# Fitting an antibody to a Marinimicrobia T9SS sorting domain

How can antibody loops cover a patch where greasy side chains lie among charged groups and exposed backbone? Burying hydrocarbon is generally favorable, but burying a polar group without a partner carries a cost. The site belongs to a T9SS type A sorting domain-containing protein from a Marinimicrobia bacterium.

Target: MKSPPLPAKFKMHAAYPNPFNPTTTLSYTLPNKNNVTIRLLDLRGGILKTHRLGKQNVGRQLFKIDGRNLASGTYIAQVETAGSVLNQKITLLK

Starting antibody Fv: VH: QVQLQESGPGLVKPSQTLSLTCTVSGGSITDSSYDWSWIRQPPGKGLEWIGVILFNGKAHYSPSLKSRVSISWDTSKNQFSLKLSSVTPADTAVYYCARLVIEIGGLYFDYWGQGTMVTVSS VL: QSALTQPPSVSGTPGQSVTISCAGANNDIGGFNFVSWYQQLPGTAPKLMIYKVSERASGIPDRFSGSKSGNTASLTISGLQAEDEADYYCASFGVGQGIVFGTGTKLTVL

Computed backbone of the complex, before any changes:
Amino acid sequence: MKSPPLPAKFKMHAAYPNPFNPTTTLSYTLPNKNNVTIRLLDLRGGILKTHRLGKQNVGRQLFKIDGRNLASGTYIAQVETAGSVLNQKITLLK
Amino acid sequence: QVQLQESGPGLVKPSQTLSLTCTVSGGSITDSSYDWSWIRQPPGKGLEWIGVILFNGKAHYSPSLKSRVSISWDTSKNQFSLKLSSVTPADTAVYYCARLVIEIGGLYFDYWGQGTMVTVSS
Amino acid sequence: QSALTQPPSVSGTPGQSVTISCAGANNDIGGFNFVSWYQQLPGTAPKLMIYKVSERASGIPDRFSGSKSGNTASLTISGLQAEDEADYYCASFGVGQGIVFGTGTKLTVL
């Protein structure tokens, strides 16, 4: 007996380019239309930027990160929706 | 196979600077896939993150230790080091170095040194 | 500042399943998507068991499993064996906190 296909899951794709100079694009997939917040953090958990995007449609979404005013280094890009978060390392090399 | 090994004095007097070195073999500390951390554990207590040095040489520190801690490296020796200033008996702990991996959905320490006990006592 | 909360101890008999919880504060810690679990045998360094909430590290038996629900992560050890007696720590990443470890749980096999 075959199970029905699983519904789409909230997932995050590797940012590209990474390392980046001075911009990269986050890619994430929403299983349902929902509010999205994107944050850029340092490794001690300090928030450097917050982007509240409002409701975003189901499916794959793109968001450009601009590093022109940031120092070279390692950052965490976070996508939050419906109380769930996904994070990835992004690396700025100017 | 990556291996990490801590080295340094096991006994430090109060008010002095604790200094430890982690030697990495089987991989490069400048590999952009990885970052490198110090973690400590007081006797009978839990693990406490101290800080990280990134593959590009920049360091970040736990807020609780930031004013007293410095992490640096020597890429020619494939080593990174911890200095903790103005120590007190409360800094007595086993000190570990560990490799930090950050990836999509994951942040974890996959390789650890054996740890070195540092006692702060007069 | 705030460690992740774990029970100080749990116990079980060989063959039982035990579960160790790991609870974060509210949304200030970012909701447990960076969850890992470590086993520490007496006198040894911690060893990575689980990463990405539920992924087993290389060589870890499938009787070790990880999960989360809300702001609580869980490590479940089924088919408990004497060699599982150890301290267990969770770890995560939190907004305003950085990398944080759990308070630790001593597992006793009776």
């Amino acid at each position: 007996m075959k199970s029905p296909p699983l519904p789409a899951k909230f997932k995050m794709h590797a940012a590209y380019p990474n390392p980046f100079n001075p911009t990269t694009t986050l890619s994430y997939t929403l299983p349902n239309k929902n509010n999205v917040t994107i944050r850029l953090l340092d490794l001690r958990g300090g928030i450097l930027k917050t982007h509240r995007l409002g409701k975003q449609n189901v499916g794959r979404q793109l968001f450009k990160i601009d590093g022109r005013n940031l120092a070279s280094g390692t950052y965490i890009a976070q996508v939050e929706t419906a109380g769930s978060v996904l994070n990835q390392k992004i690396t700025l090399l100017k | 196979q990556v291996q990490l090994q801590e080295s340094g004095p096991g006994l430090v007097k109060p008010s002095q600077t604790l200094s430890l070195t982690c030697t990495v073999s089987g991989g490069s500390i400048t590999d952009s896939s990885y970052d490198w951390s110090w973690i400590r554990q007081p006797p009978g207590k839990g693990l406490e993150w101290i800080g990280v040095i990134l593959f590009n040489g920049k360091a970040h520190y736990s807020p609780s230790l930031k004013s007293r801690v410095s992490i640096s490296w020597d890429t020619s020796k494939n080593q990174f080091s911890l200095k903790l200033s103005s120590v007190t008996p409360a800094d007595t702990a086993v000190y570990y170095c560990a490799r930090l991996v950050i990836e999509i959905g994951g942040l974890y320490f996959d390789y650890w040194g054996q740890g070195t006990m540092v006692t702060v006592s007069s | 500042q705030s460690a992740l909360t774990q029970p100080p101890s749990v116990s079980g008999t060989p063959g039982q399943s035990v579960t160790i919880s790991c609870a974060g504060a509210n949304n200030d810690i970012g909701g447990f998507n960076f969850v890992s679990w470590y086993q520490q045998l007496p006198g040894t360094a911690p060893k990575l068991m689980i990463y990405k909430v539920s992924e087993r590290a290389s060589g870890i038996p499938d009787r070790f499993s990880g999960s989360k629900s809300g702001n609580t992560a869980s490590l479940t050890i089924s088919g408990l064996q004497a060699e599982d007696e150890a301290d267990y720590y969770c770890a995560s990443f939190g907004v305003g906190q950085g990398i944080v470890f759990g308070t630790g749980t001593k597992l006793t096999v009776l």

All structures and binding effects here are computed, not measured. Antibody residues are marked HC (heavy chain) or LC (light chain) and numbered sequentially along each; unmarked residues are the target's. Each mutant is made from, and compared with, the best design so far: the parent.

## Mutant 1

Q: HC Leu107 grazes Ile76, and LC Gly96 makes a backbone-to-backbone hydrogen bond with Gly45. What do HC L107I and LC G96K do?

A: Computed binding goes down sharply, and no reliable pose emerges. Lysine may suit this close backbone approach poorly, though either edit could be responsible.

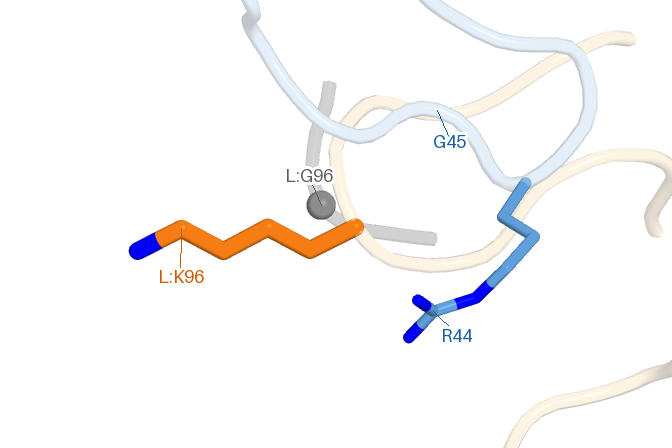
LC G96K near Arg44 and Gly45, with the old side chain gray, the new one orange and target residues blue. Each close-up shows one of several predicted models, with close polar atoms joined by dashes; the text follows the consensus of the predictions, so the two can differ.

## Mutant 2

Q: HC Gly105 and LC Gly98 hydrogen-bond, backbone to backbone, with Asn87 and Arg44 respectively. What follows from HC G105S and LC G98T?

A: A large predicted loss, with the pose left uncertain. Glycine adopts backbone angles that other residues resist, which these loops may need.

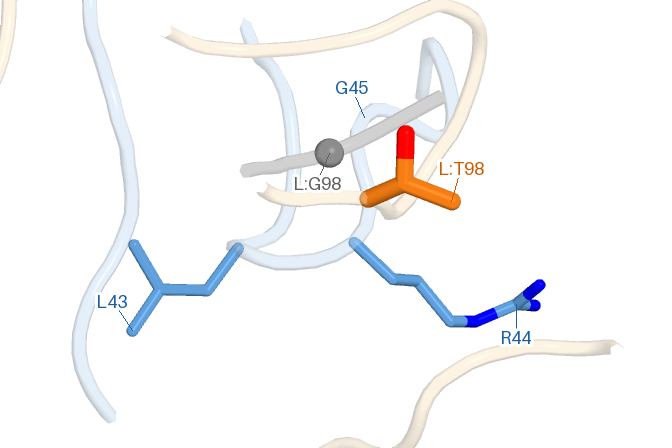
LC G98T, laid onto the parent's pose, near Leu43, Arg44 and Gly45.

## Mutant 3

Q: HC Ile104 packs against His13, Ala14 and Gln88, while LC Gly98 bonds to Arg44. How do HC I104S and LC G98F fare?

A: The mutant is predicted to bind far more weakly and has no dependable pose. Serine probably sacrifices packing, and phenylalanine may crowd the other loop.

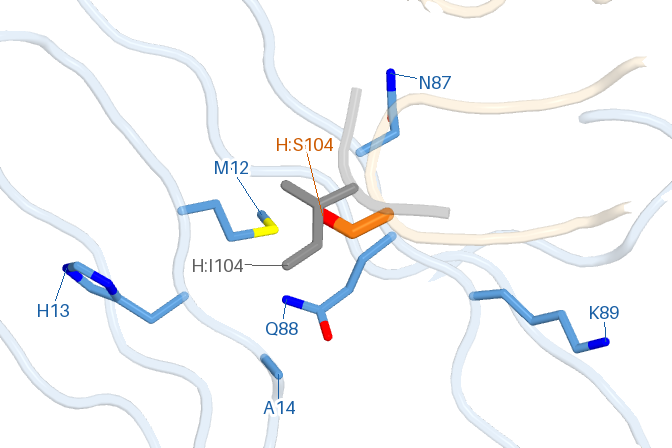
HC I104S with Met12, His13, Ala14, Gln88 and Lys89.

## Mutant 4

Q: HC I104W enlarges that same isoleucine, and LC F34S replaces a ring lying against Ile76 and Asn87. What is the effect?

A: The predicted effect is strongly negative, and the placement is unreliable. Tryptophan may not fit, serine may leave a gap, or both.

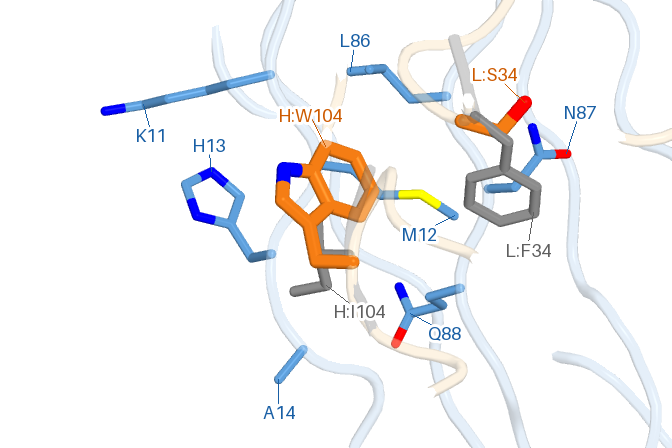
HC I104W and LC F34S, laid onto the parent's pose, near His13, Ala14, Asn87 and Gln88.

## Mutant 5

Q: HC Leu54 rests on Leu43 and Thr74, and LC Gly96 bonds to Gly45. What about HC L54F with LC G96R?

A: Computed binding goes down, without a trustworthy pose. Both mutants with a long cation at LC 96 lose ground, suggesting a preference for glycine, although neither isolates it.

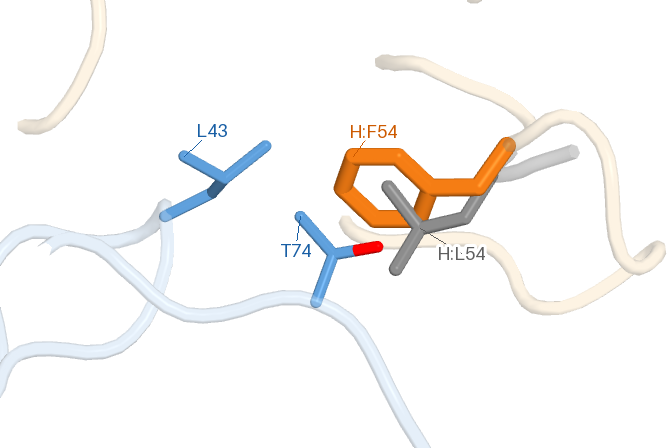
HC L54F beside Leu43 and Thr74.

## Mutant 6

Q: HC Phe55 covers Thr91 and Leu93; LC Phe93 covers Leu43, Gly45 and Ile76. What happens with HC F55Y and LC F93L?

A: The predicted loss is large, and no pose is convincing. Similar side chains need not be interchangeable: tyrosine may bury an unpaired hydroxyl, and leucine may cover too little.

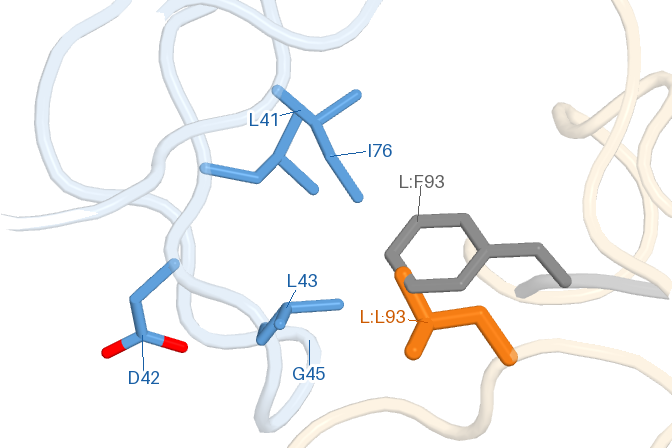
LC F93L with Leu41, Leu43, Gly45 and Ile76.

## Mutant 7

Q: The backbone of HC Ser32 hydrogen-bonds to Lys89, and LC Val95 touches Ile47. What do HC S32I and LC V95I bring?

A: A large predicted gain makes this the new parent. HC Ile32 packs against Pro19, Thr91 and Leu93, while LC Ile95 reaches Leu41 as well as Ile47. HC Asn56 also gains a hydrogen bond to the Ser72 backbone. Extra nonpolar burial is the likely reason, though the two edits' shares are unknown.

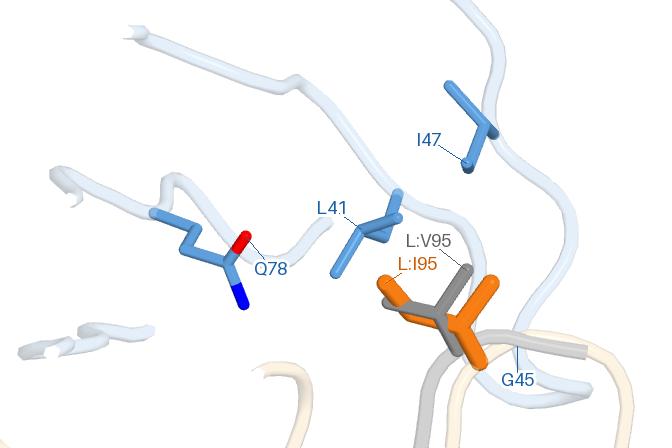
LC V95I with Leu41, Gly45, Ile47 and Gln78.

## Mutant 8

Q: HC Val52 contacts Leu43, and HC Leu54 contacts Leu43, Gly73 and Thr74. How does the pair HC V52L and HC L54F compare?

A: It is predicted to bind more weakly. Both new residues still meet Leu43, but HC Phe54 loses Gly73 and HC His60 loses Leu43. Added bulk may disturb this cluster, consistent with mutant 5.

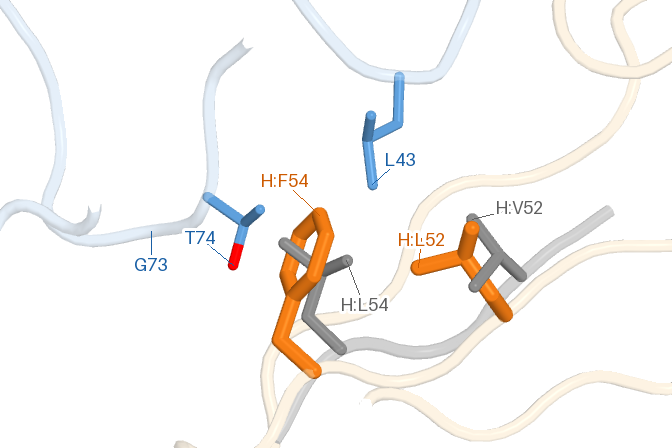
HC V52L and HC L54F with Leu43, Gly73 and Thr74.

## Mutant 9

Q: HC Tyr61 only brushes Arg44, and LC Asn33 packs against Leu86. What comes of HC Y61K and LC N33P?

A: Computed binding is essentially unchanged, so the parent stays. HC Lys61 remains peripheral, and LC Pro33 skims Val85 and Asn87. LC Phe32 picks up Leu41 while HC Leu54 loses Leu43, perhaps an even trade.

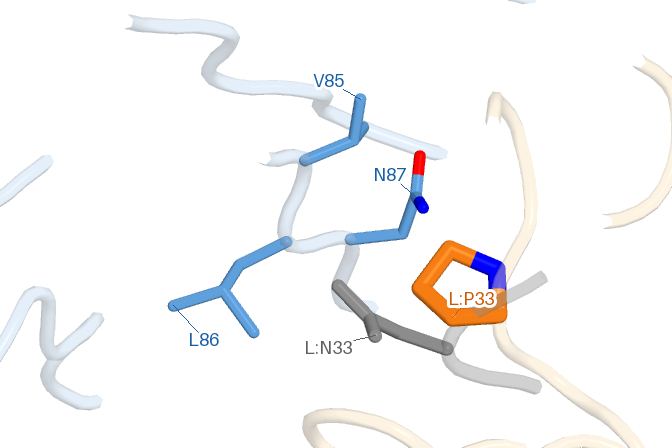
LC N33P beside Val85, Leu86 and Asn87.

## Mutant 10

Q: HC Ile32 and HC Phe55 share Thr91 and Leu93, and also touch Pro19 and Gly73 respectively. What do HC I32Y and HC F55I do?

A: The predicted effect is neutral, and neither edit is kept. HC Tyr32 retains Pro19 and bonds to Lys89 through its backbone; HC Ile55 retains only Leu93. HC Leu54 loses Gly73, and LC Phe32 gains Leu41. The new contacts may offset the lost packing.

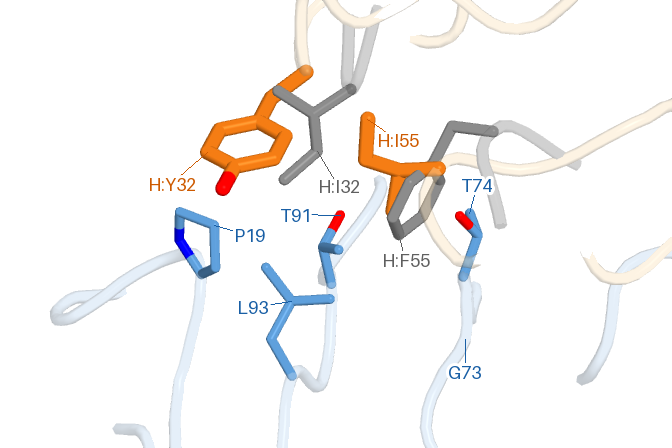
HC I32Y and HC F55I with Pro19, Gly73, Thr91 and Leu93.

## Mutant 11

Q: HC Leu100 and LC Gly94 lightly touch Leu43 and Gly45 respectively. What results from HC L100F and LC G94Y?

A: Computed binding goes down steeply, leaving no credible pose. Such slight contacts do not explain this; the rings may distort the antibody's own loops.

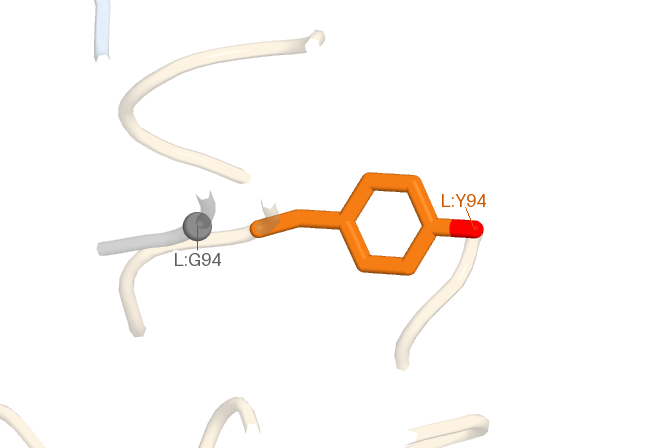
LC G94Y, laid onto the parent's pose, with no target residue close enough to draw.

## Mutant 12

Q: LC Gly31 has no consistent target contact, and LC Gly94 grazes Gly45. How do LC G31S and LC G94A fare?

A: This mutant is predicted to bind more tightly and becomes the parent. The LC Ser31 backbone hydrogen-bonds to Gln78 and Asn87, while LC Ala94 still only grazes Gly45. LC Phe32 gains Leu41, and HC Leu54 loses Leu43. Small side chains may steady these loops in a useful shape.

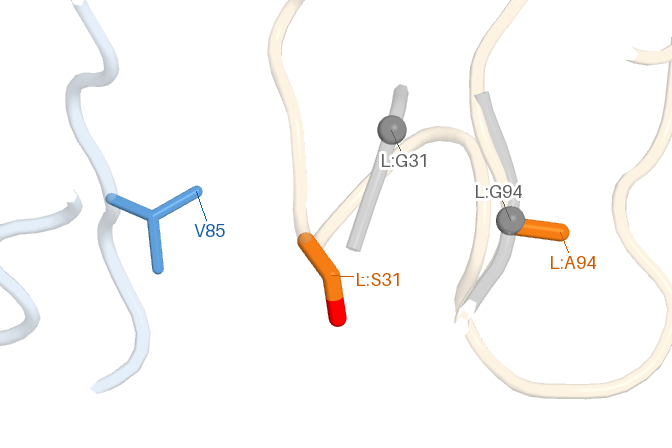
LC G31S and LC G94A near Val85, with the earlier binder laid onto the mutant's pose.

## Mutant 13

Q: HC Asp35, initially salt-bridged to Lys89, now only skims it, Leu43 and Thr74. HC Lys58 brushes Ala71 and Ser72. What follows from HC D35F and HC K58P?

A: The predicted effect is negative. HC Phe35 packs on Thr74 and Lys89, HC Pro58 on Ser72 and Gly73, and HC Ile104 gains Met12 and His13. However, HC Ile32 loses Thr91, HC Val52 loses Leu43, and HC Ser33 loses its backbone bond to Lys89. Those disruptions, or removing a negative charge near lysine, may outweigh the new packing.

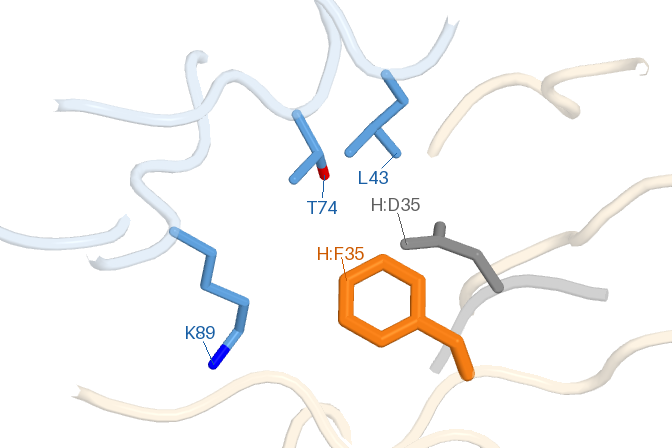
HC D35F with Leu43, Thr74 and Lys89.

## Mutant 14

Q: HC Leu54 lies against Gly73 and Thr74, and HC Tyr61 brushes Arg44. What is the effect of HC L54E and HC Y61S?

A: Computed binding goes up, and both edits carry forward. HC Glu54 packs on Leu43 and Thr74 and hydrogen-bonds to the Thr74 backbone. HC Lys58 now bonds to Tyr75 and the Ser72 backbone, and HC Asp35 packs on Thr74, though HC His60 loses Leu43. With HC Ser61 still peripheral, the polar network seems the likelier cause.

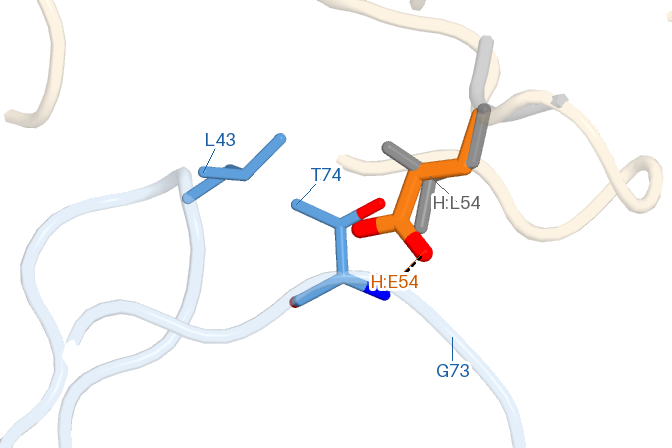
HC L54E with Leu43, Gly73 and Thr74.

## Mutant 15

Q: HC Ile32 spans Pro19, Thr91 and Leu93, and HC Gly105 bonds to Asn87. What happens with HC I32L and HC G105S?

A: The result is a predicted loss. HC Leu32 keeps only Pro19, while HC Ser105 preserves the backbone bond. Reduced packing may contribute, but mutant 10 tolerates a similar reduction, so strain from the serine, also present in mutant 2, is plausible too.

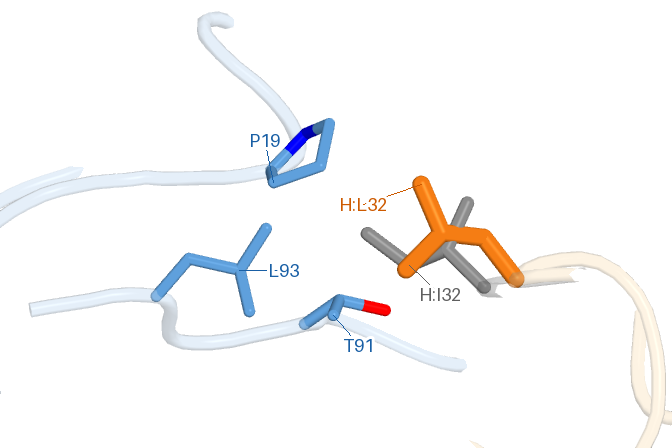
HC I32L with Pro19, Thr91 and Leu93.

## Mutant 16

Q: HC Glu54 contacts Leu43 and bonds to Thr74; the LC Ser31 backbone bonds to Gln78 and Asn87. What do HC E54L and LC S31L do?

A: Computed binding goes down. LC Leu31 keeps both bonds, but HC Leu54 merely packs on Gly73 and Thr74. The HC Lys58 bonds and HC Asp35 packing disappear. This mirrors mutant 14 and points to the glutamate, although the light-chain edit may also matter.

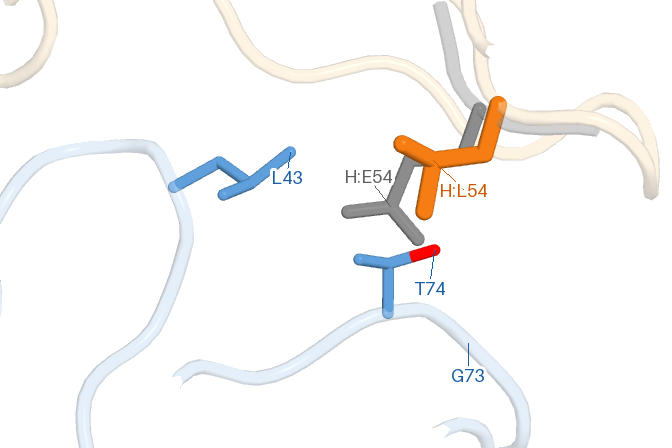
HC E54L with Leu43, Gly73 and Thr74.

## What the target wants

The best design is mutant 14, carrying HC S32I, L54E and Y61S with LC G31S, G94A and V95I. It has a confidently modelled interface and is predicted to bind far more tightly than the start.

Final sequence: VH: QVQLQESGPGLVKPSQTLSLTCTVSGGSITDISYDWSWIRQPPGKGLEWIGVIEFNGKAHSSPSLKSRVSISWDTSKNQFSLKLSSVTPADTAVYYCARLVIEIGGLYFDYWGQGTMVTVSS VL: QSALTQPPSVSGTPGQSVTISCAGANNDIGSFNFVSWYQQLPGTAPKLMIYKVSERASGIPDRFSGSKSGNTASLTISGLQAEDEADYYCASFAIGQGIVFGTGTKLTVL

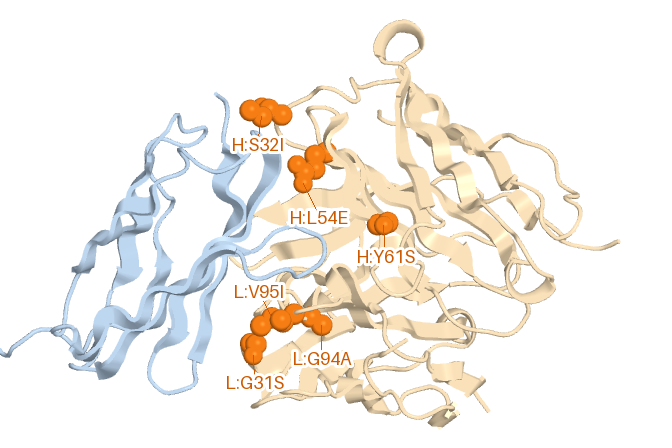
The final complex, with the target pale blue, the binder pale orange and changed side chains as orange spheres.

Because every edit comes paired, individual preferences are inferences. The predictions favor nonpolar cover on two patches: HC Ile32 and HC Phe55 over Pro19, Thr91 and Leu93, and LC Phe34, LC Phe93 and LC Ile95 over Ile76, Leu43, Leu41 and Ile47. HC Ile104 adds medium-sized packing at Ala14 and Gln88.

Along Ser72 to Tyr75, they favor polar partners, namely HC Glu54, HC Asn56 and HC Lys58. Glycine appears best at HC 105, LC 96 and LC 98, where backbone meets backbone, whereas LC 31 and LC 94 accept small side chains. HC 61 and LC 33 seem tolerant. The predictions argue against replacing those three glycines, shrinking LC Phe34 or LC Phe93, and adding bulky rings at HC 35, 54, 100 or 104 or at LC 94.